# A nanobody against an NYN domain-containing protein

The target is an NYN domain-containing protein from Alphaproteobacteria. Every structure and binding change here comes from a model's prediction, not from measurement.

Target sequence: MRDRLAVFIDGANLYASAKALGFQIDYSRLLEYFRTQGALVRALYYTGVQTDADNYTPLQRLIDYLAYNGYSVVTKPAKEFTAPDGQVRTKGNMDVDLAVDMMEMASGLDHIILMSGDGDFRPLVASVQRKGVRVTVISSRDVLADELRRQADAYVGIEDLRAVIGRG

Starting nanobody: QVQLQESGGGLVQPGGSLRLSCAASGSIFGLPEMGWYRQVPGKERELVATITVLGSTNFADSARGRFTISRGNAKNTVYLQMNNLKPEDTAVYYCWSRSAIGGLTETWGQGTQVTVSS

Predicted complex (target, then binder):
């Protein structure tokens, strides 16, 4: 019997990491990669979304694709604000939503993959580890917080997965 | 931590065939990439072929069309089928893997001799 695996994807972190590394992710290949790592229970993708109905954005196309292709997409409305430099930016933090789901699911899992380099997840990782769950963190080296790397049972660089999950 | 063990080398006549095998062991499963390099004494190691955990392959020009690469069902064994062997294929063949744990770490086997001679 293979390990029961769930994957929790911090969408903004993953998008930024792939963009910084200069390649596009093939999300179908990414899902198949997860299936080589265990008995995949769920792959969850977390992202804030704009509520503006005037535009069909690249993010909305990605969300639709993921929803039809084996991912559970979890969204929250993002709020716009004007930064001190005068630029309009958006804020939509999914960390709490991800953490609640992970904590609730942990008792049914043997292995969790967290796709984020955000150090704020260190206490979450520690908590699910105390429940007997193995945690692999997947992120780019440049954005990975040291405390998260030290906490995880294993670390995989997105750079090392380029041949597996990258668009040709 | 990952250990690679090759088998299948030996002596073969020109035009012949050999099948090399490599088994990965250790605490890792589903290595992202595995493959084969070769080295002639006094020269640098050169790529022969690689295969990803999802089955995508890459071949050096010298191997394309004559060699094939495959992975076993458990994804921790890789095979190199070498056909129409030529004397210039004589080399030590090394199994290679890219470890996904801890960054861009490569692992090498101890090598197996392939000799193509009449």

Numbering is sequential along each chain rather than by antibody convention. In the binder's CDR1, Phe29, Pro32 and Glu33 rest on target Gln37, Leu161 and Ala163, respectively. CDR2's Thr52, Val53 and Leu54 gather around target Val164. In CDR3, Ala100 meets target Val156, Arg98 and Leu104 touch target Asp160, and Gly102 forms a backbone-to-backbone hydrogen bond with target Tyr155.

Each round alters the parent, the best design so far.

## Round 1: F29R

The prediction for F29R is strongly unfavorable. Phe29 lies against target Gln37, whereas the arginine variant cannot be placed reliably, suggesting that a flexible charge substitutes poorly for the ring.

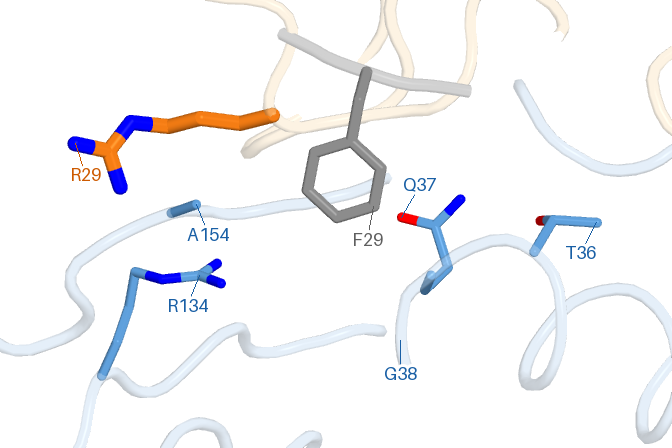
F29R overlaid on the parent's pose, with the old side chain gray, the new orange, and target residues including Gln37 and Arg134 blue. Here and below, any dashes link polar atoms that lie close in one sampled model; only those that persist from model to model count as bonds in the text.

## Round 2: V53K/L54M

With V53K/L54M, the modelled complex seems far more loosely bound. Val53 touches target Thr36 and Val164, and Leu54 touches target Arg29, Glu32 and Val164. The variant has no dependable pose. Burying lysine may be costly, but the changes are not separated.

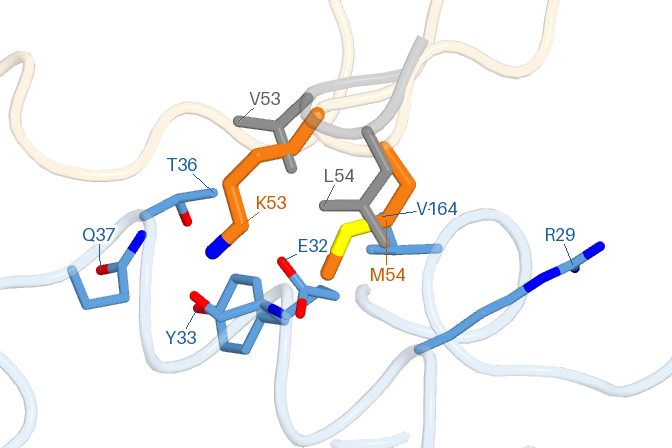
V53K/L54M overlaid on the parent's pose, near target Arg29, Thr36 and Val164.

## Round 3: S56D/S99Q

Predicted binding goes up with S56D/S99Q, and both changes carry forward. In CDR2, Ser56 has no steady partner, while Asp56 forms a salt bridge with target Arg29. In CDR3, Gln99 drops serine's faint contact with target Asp160. Binder Phe29 also gains target His111. The charge pair plausibly helps, though neither change is tested alone.

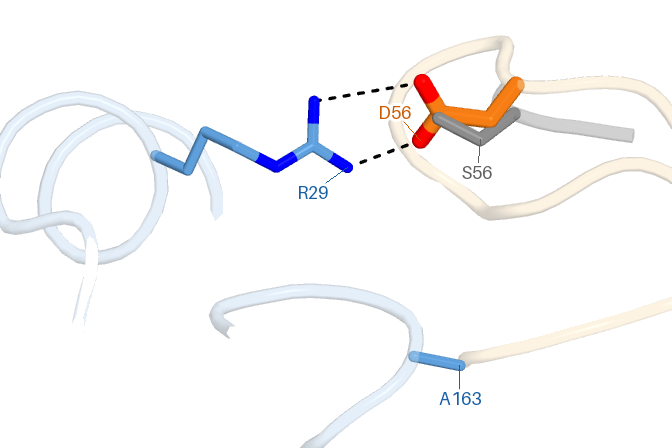
S56D with target Arg29 and Ala163.

## Round 4: A100S

Were the binder to take on A100S, the expected result would be a loss of binding. Alanine rests on target Val156. Serine instead touches target Tyr155 and hydrogen-bonds to Asp160 and the Gly157 backbone. These bonds may not repay the cost of stripping water from polar groups.

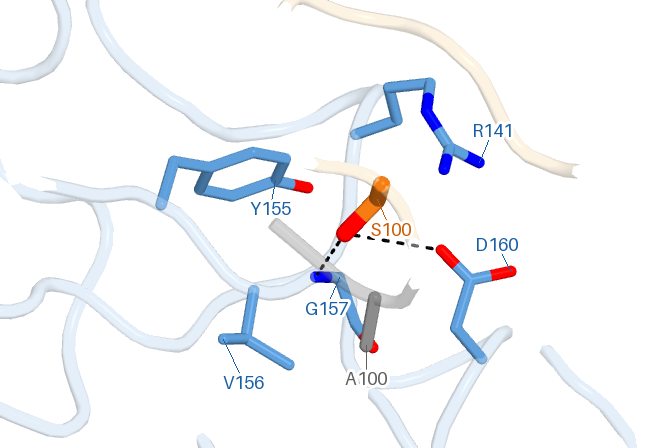
A100S near target Tyr155, Gly157 and Asp160, with the parent overlaid on the new pose.

## Round 5: V53Y

V53Y is computed to be highly unfavorable. The parent's valine nestles among target Tyr33, Thr36 and Val164. Tyrosine leaves the binder's placement uncertain, perhaps because its ring is too large.

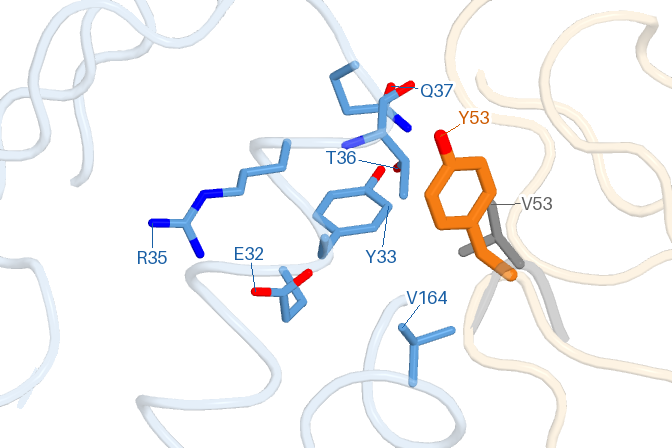
V53Y overlaid on the parent's pose, near target Tyr33, Thr36 and Val164.

## Round 6: F29S/V53I

With F29S/V53I, the predicted complex seems much looser, and no trustworthy pose emerges. Serine removes a ring that spans target Gln37, His111, Ile113 and Thr136, while isoleucine adds bulk at position 53. Either could be responsible.

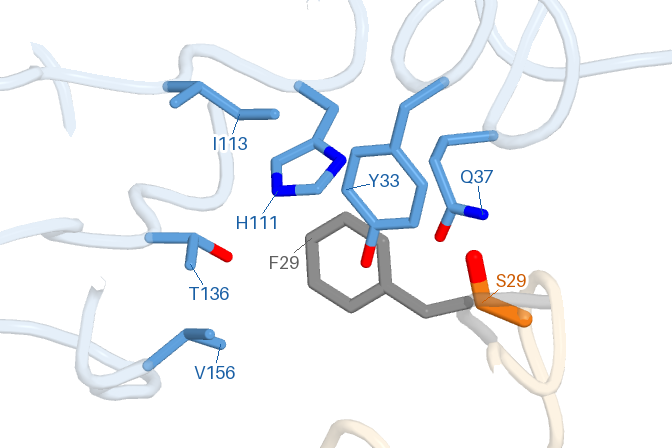
F29S overlaid on the parent's pose, near target Gln37, His111, Ile113 and Thr136.

## Round 7: V53S

Modelled binding drops sharply with V53S, leaving no reliable pose. Serine is probably too small and polar to replace valine against target Tyr33, Thr36 and Val164. Alongside V53Y, this suggests a snug, nonpolar site.

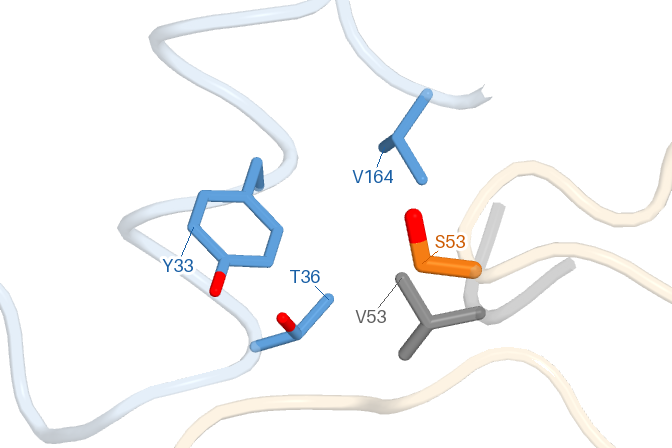
V53S overlaid on the parent's pose, near target Tyr33, Thr36 and Val164.

## Round 8: P32Y

Taking on P32Y would improve binding, the model predicts, and it joins the parent. Proline touches target Leu161, whereas tyrosine reaches target Tyr33 and Val164. Binder Leu31 gains a backbone hydrogen bond to target Gln37, and binder Ile101 meets target Ala154. The broad ring may cover this nonpolar patch better while letting CDR1 resettle.

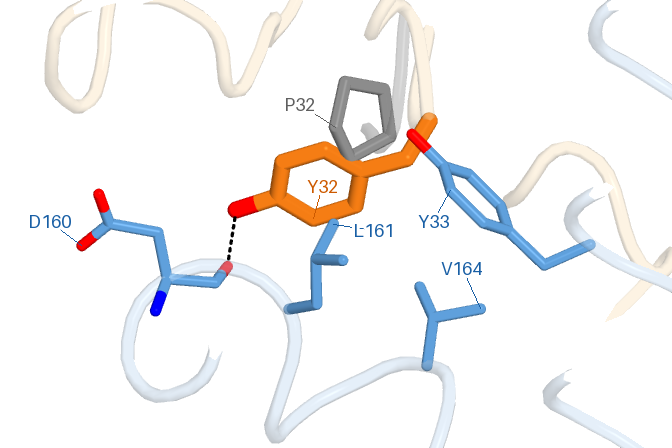
P32Y with target Tyr33, Leu161 and Val164.

## Round 9: F29I

F29I comes out unfavorable in the prediction. Isoleucine keeps target His111 but loses Gln37, Ile113 and Thr136. Binder Ile28 and Tyr32 pick up target Gln37 and Leu161, respectively, while binder Ile101 leaves target Ala154. Hydrophobicity without the ring's reach appears insufficient.

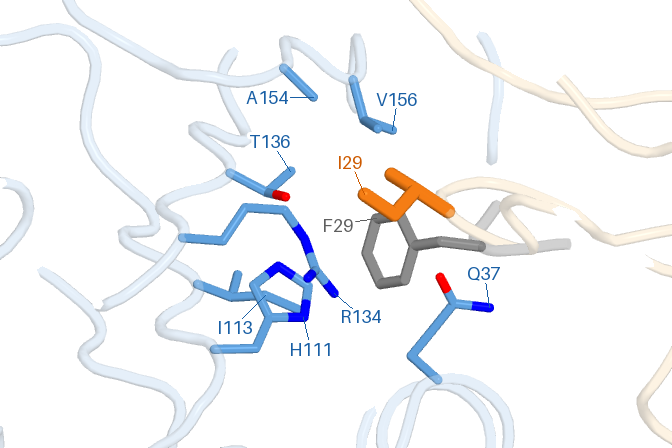
F29I with target Gln37, His111, Ile113 and Thr136.

## Round 10: I101L

With I101L, the modelled complex seems about as tightly bound, so the parent stays. Isoleucine sits on target Ala154, while leucine only grazes Ala154, Tyr155 and Val156. Close packing here seems dispensable.

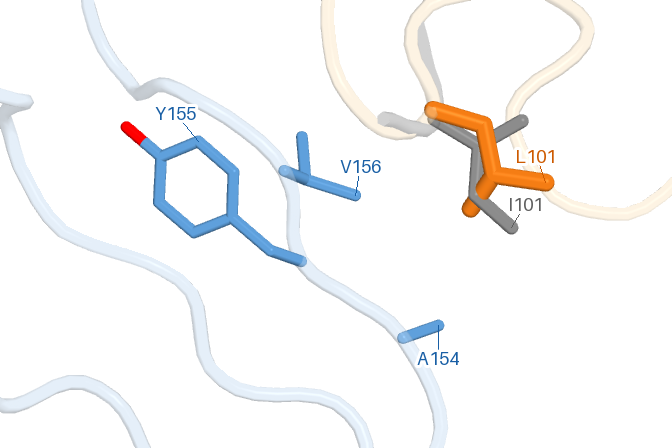
I101L with target Ala154, Tyr155 and Val156.

## Round 11: L31F/A100E

Predicted binding falls steeply with L31F/A100E. In the parent, Leu31's backbone bonds to target Gln37, and Ala100 brushes target Val156, Asp160 and Leu161. The variant's placement is uncertain. Glutamate may repel Asp160, or phenylalanine may disturb CDR1.

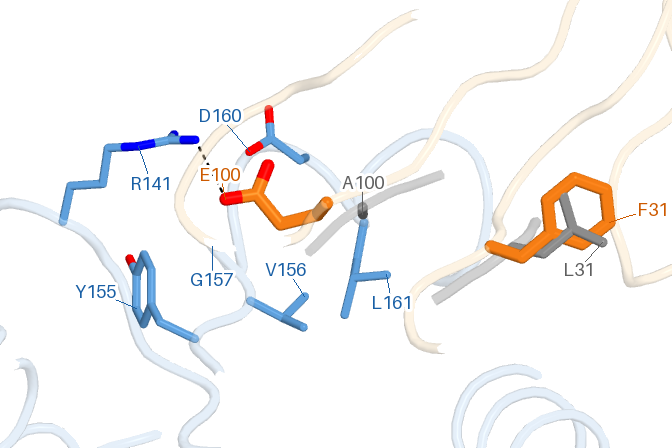
L31F/A100E with target Val156, Asp160 and Leu161.

## Round 12: L54E

Were the binder to adopt L54E, a large loss of binding would be expected. Leucine lies across target Arg29, Glu32 and Val164, and glutamate yields no convincing pose. Lost nonpolar contact and repulsion from Glu32 may outweigh any attraction to Arg29.

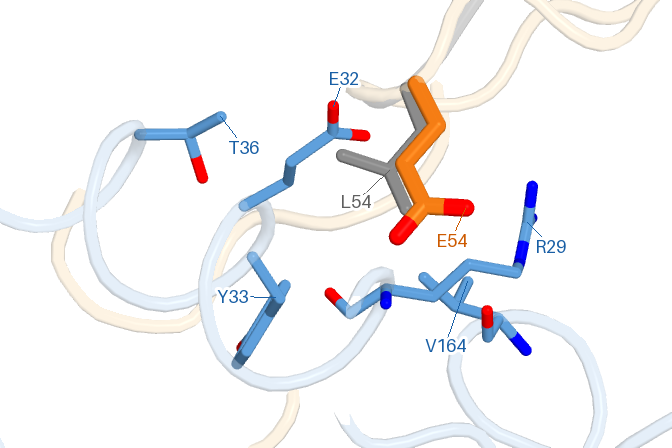
L54E overlaid on the parent's pose, near target Arg29, Glu32 and Val164.

## Round 13: G30F

The computed effect of G30F is strongly unfavorable. Gly30's backbone hydrogen-bonds to target Tyr33 and Gln37, while the variant cannot be positioned with confidence. This close approach probably leaves no room for a ring.

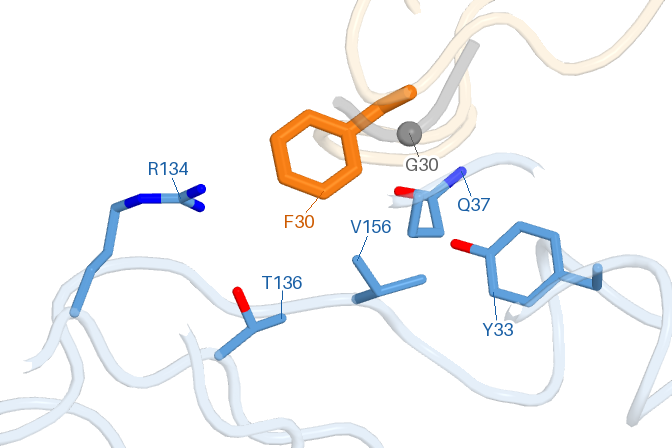
G30F with target Tyr33, Gln37 and Thr136.

## Round 14: I28G

With I28G, the predicted complex seems far more loosely bound. Isoleucine only skims target Gln37 and glycine has no lasting contact, so contacts hardly explain the loss. Glycine might make CDR1 too flexible.

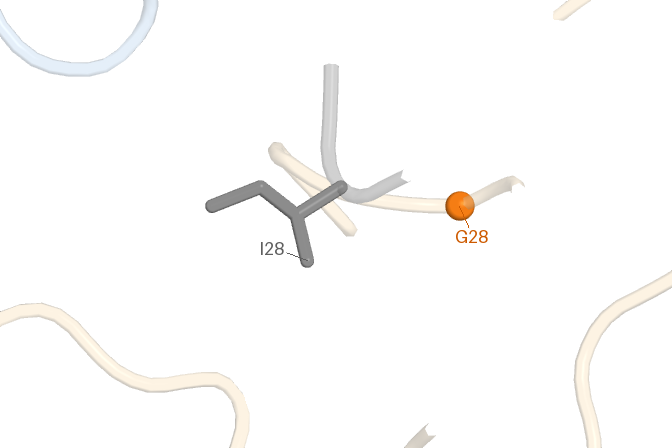
I28G, with no target residue close enough to draw.

## Round 15: L104I

Modelled binding goes up with L104I, which carries forward. Both side chains lie against target Asp160, so the contacts leave this CDR3 gain unexplained.

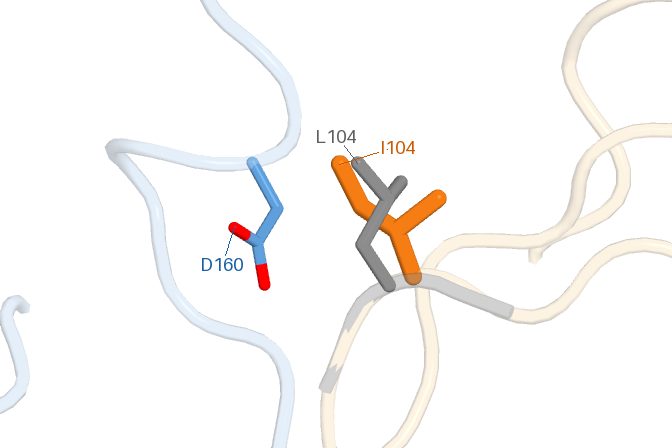
L104I with target Asp160.

## Round 16: G30L

Adopting G30L would bring a large predicted loss of binding. The backbone bond to target Gln37 survives, but binder Phe29 loses target Ile113 and binder Ile101 loses target Ala154. As with G30F, added bulk appears to disrupt the fit.

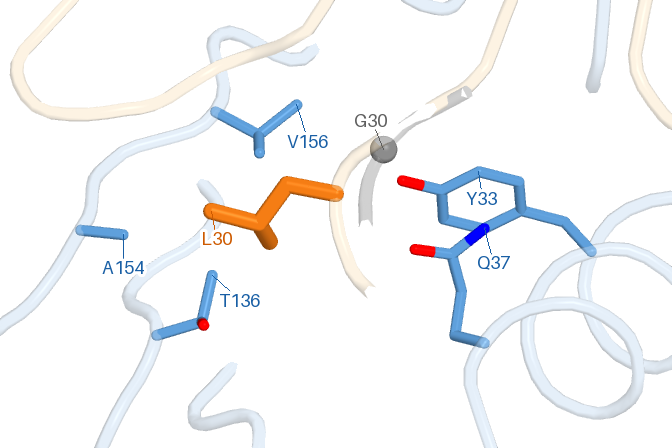
G30L with target Tyr33, Gln37 and Ala154.

## Round 17: I28T

I28T has essentially no predicted effect, and the parent stays. Both residues just brush target Gln37. Unlike glycine, threonine shares isoleucine's beta branching, which may preserve the loop's shape.

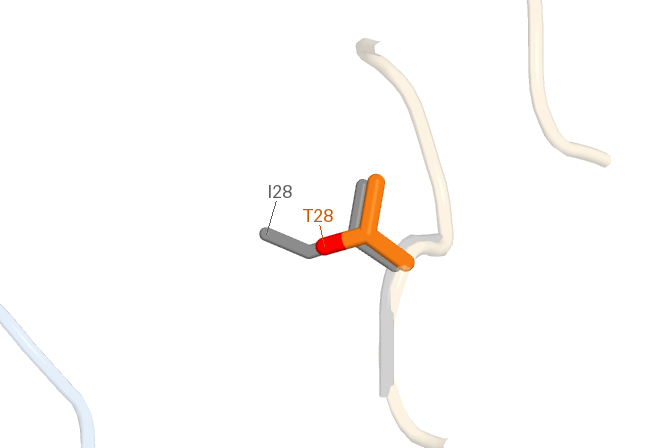
I28T, with no target residue close enough to draw.

## Round 18: I101V

With I101V, the modelled complex seems about as tightly bound, and the change is not kept. Valine trades firm contact with target Ala154 for light touches on Ala154, Tyr155 and Val156. Like leucine, it suggests a tolerant position.

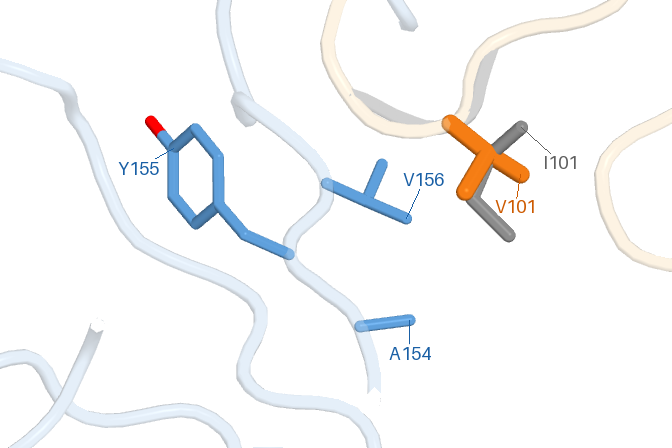
I101V with target Ala154, Tyr155 and Val156.

## The resulting design

The best design carries P32Y/S56D/S99Q/L104I. It is predicted to bind far better than the start, with a confidently modelled interface.

Final sequence: QVQLQESGGGLVQPGGSLRLSCAASGSIFGLYEMGWYRQVPGKERELVATITVLGDTNFADSARGRFTISRGNAKNTVYLQMNNLKPEDTAVYYCWSRQAIGGITETWGQGTQVTVSS

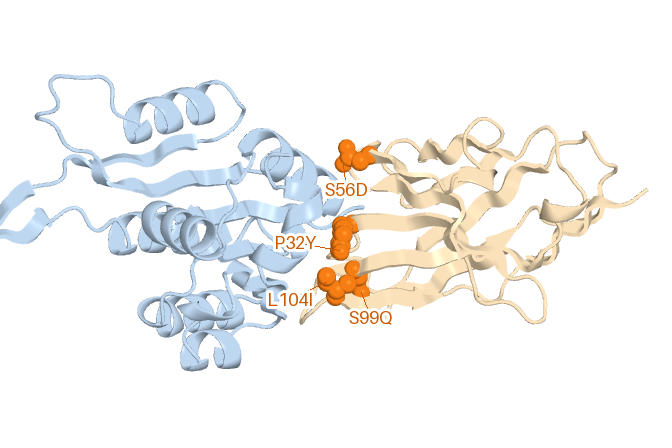
The whole final complex, with the target pale blue, the binder pale orange and side chains that differ from the start as orange spheres.

## What this target wants

In CDR1, the predictions favor phenylalanine at 29, spanning target Gln37, His111, Ile113 and Thr136, and tyrosine at 32 against target Val164. Between them they favor glycine at 30, whose backbone joins Leu31's in bonding to target Gln37. Position 28 accepts isoleucine or threonine.

In CDR2, they favor compact, nonpolar Val53 against target Tyr33 and Thr36, and Leu54 across target Arg29, Glu32 and Val164. Binder Asp56 pairs with that arginine, though its benefit is seen only together with Gln99.

In CDR3, they favor alanine over serine at 100 and isoleucine over leucine at 104, while isoleucine, leucine or valine serves at 101. Gly102 keeps its backbone bond to target Tyr155 but is never varied.

The predictions argue against replacing the ring at 29, adding bulk at 30, and placing glycine at 28, tyrosine or serine at 53, or glutamate at 54. Extra hydrogen bonds alone do not guarantee better predicted binding.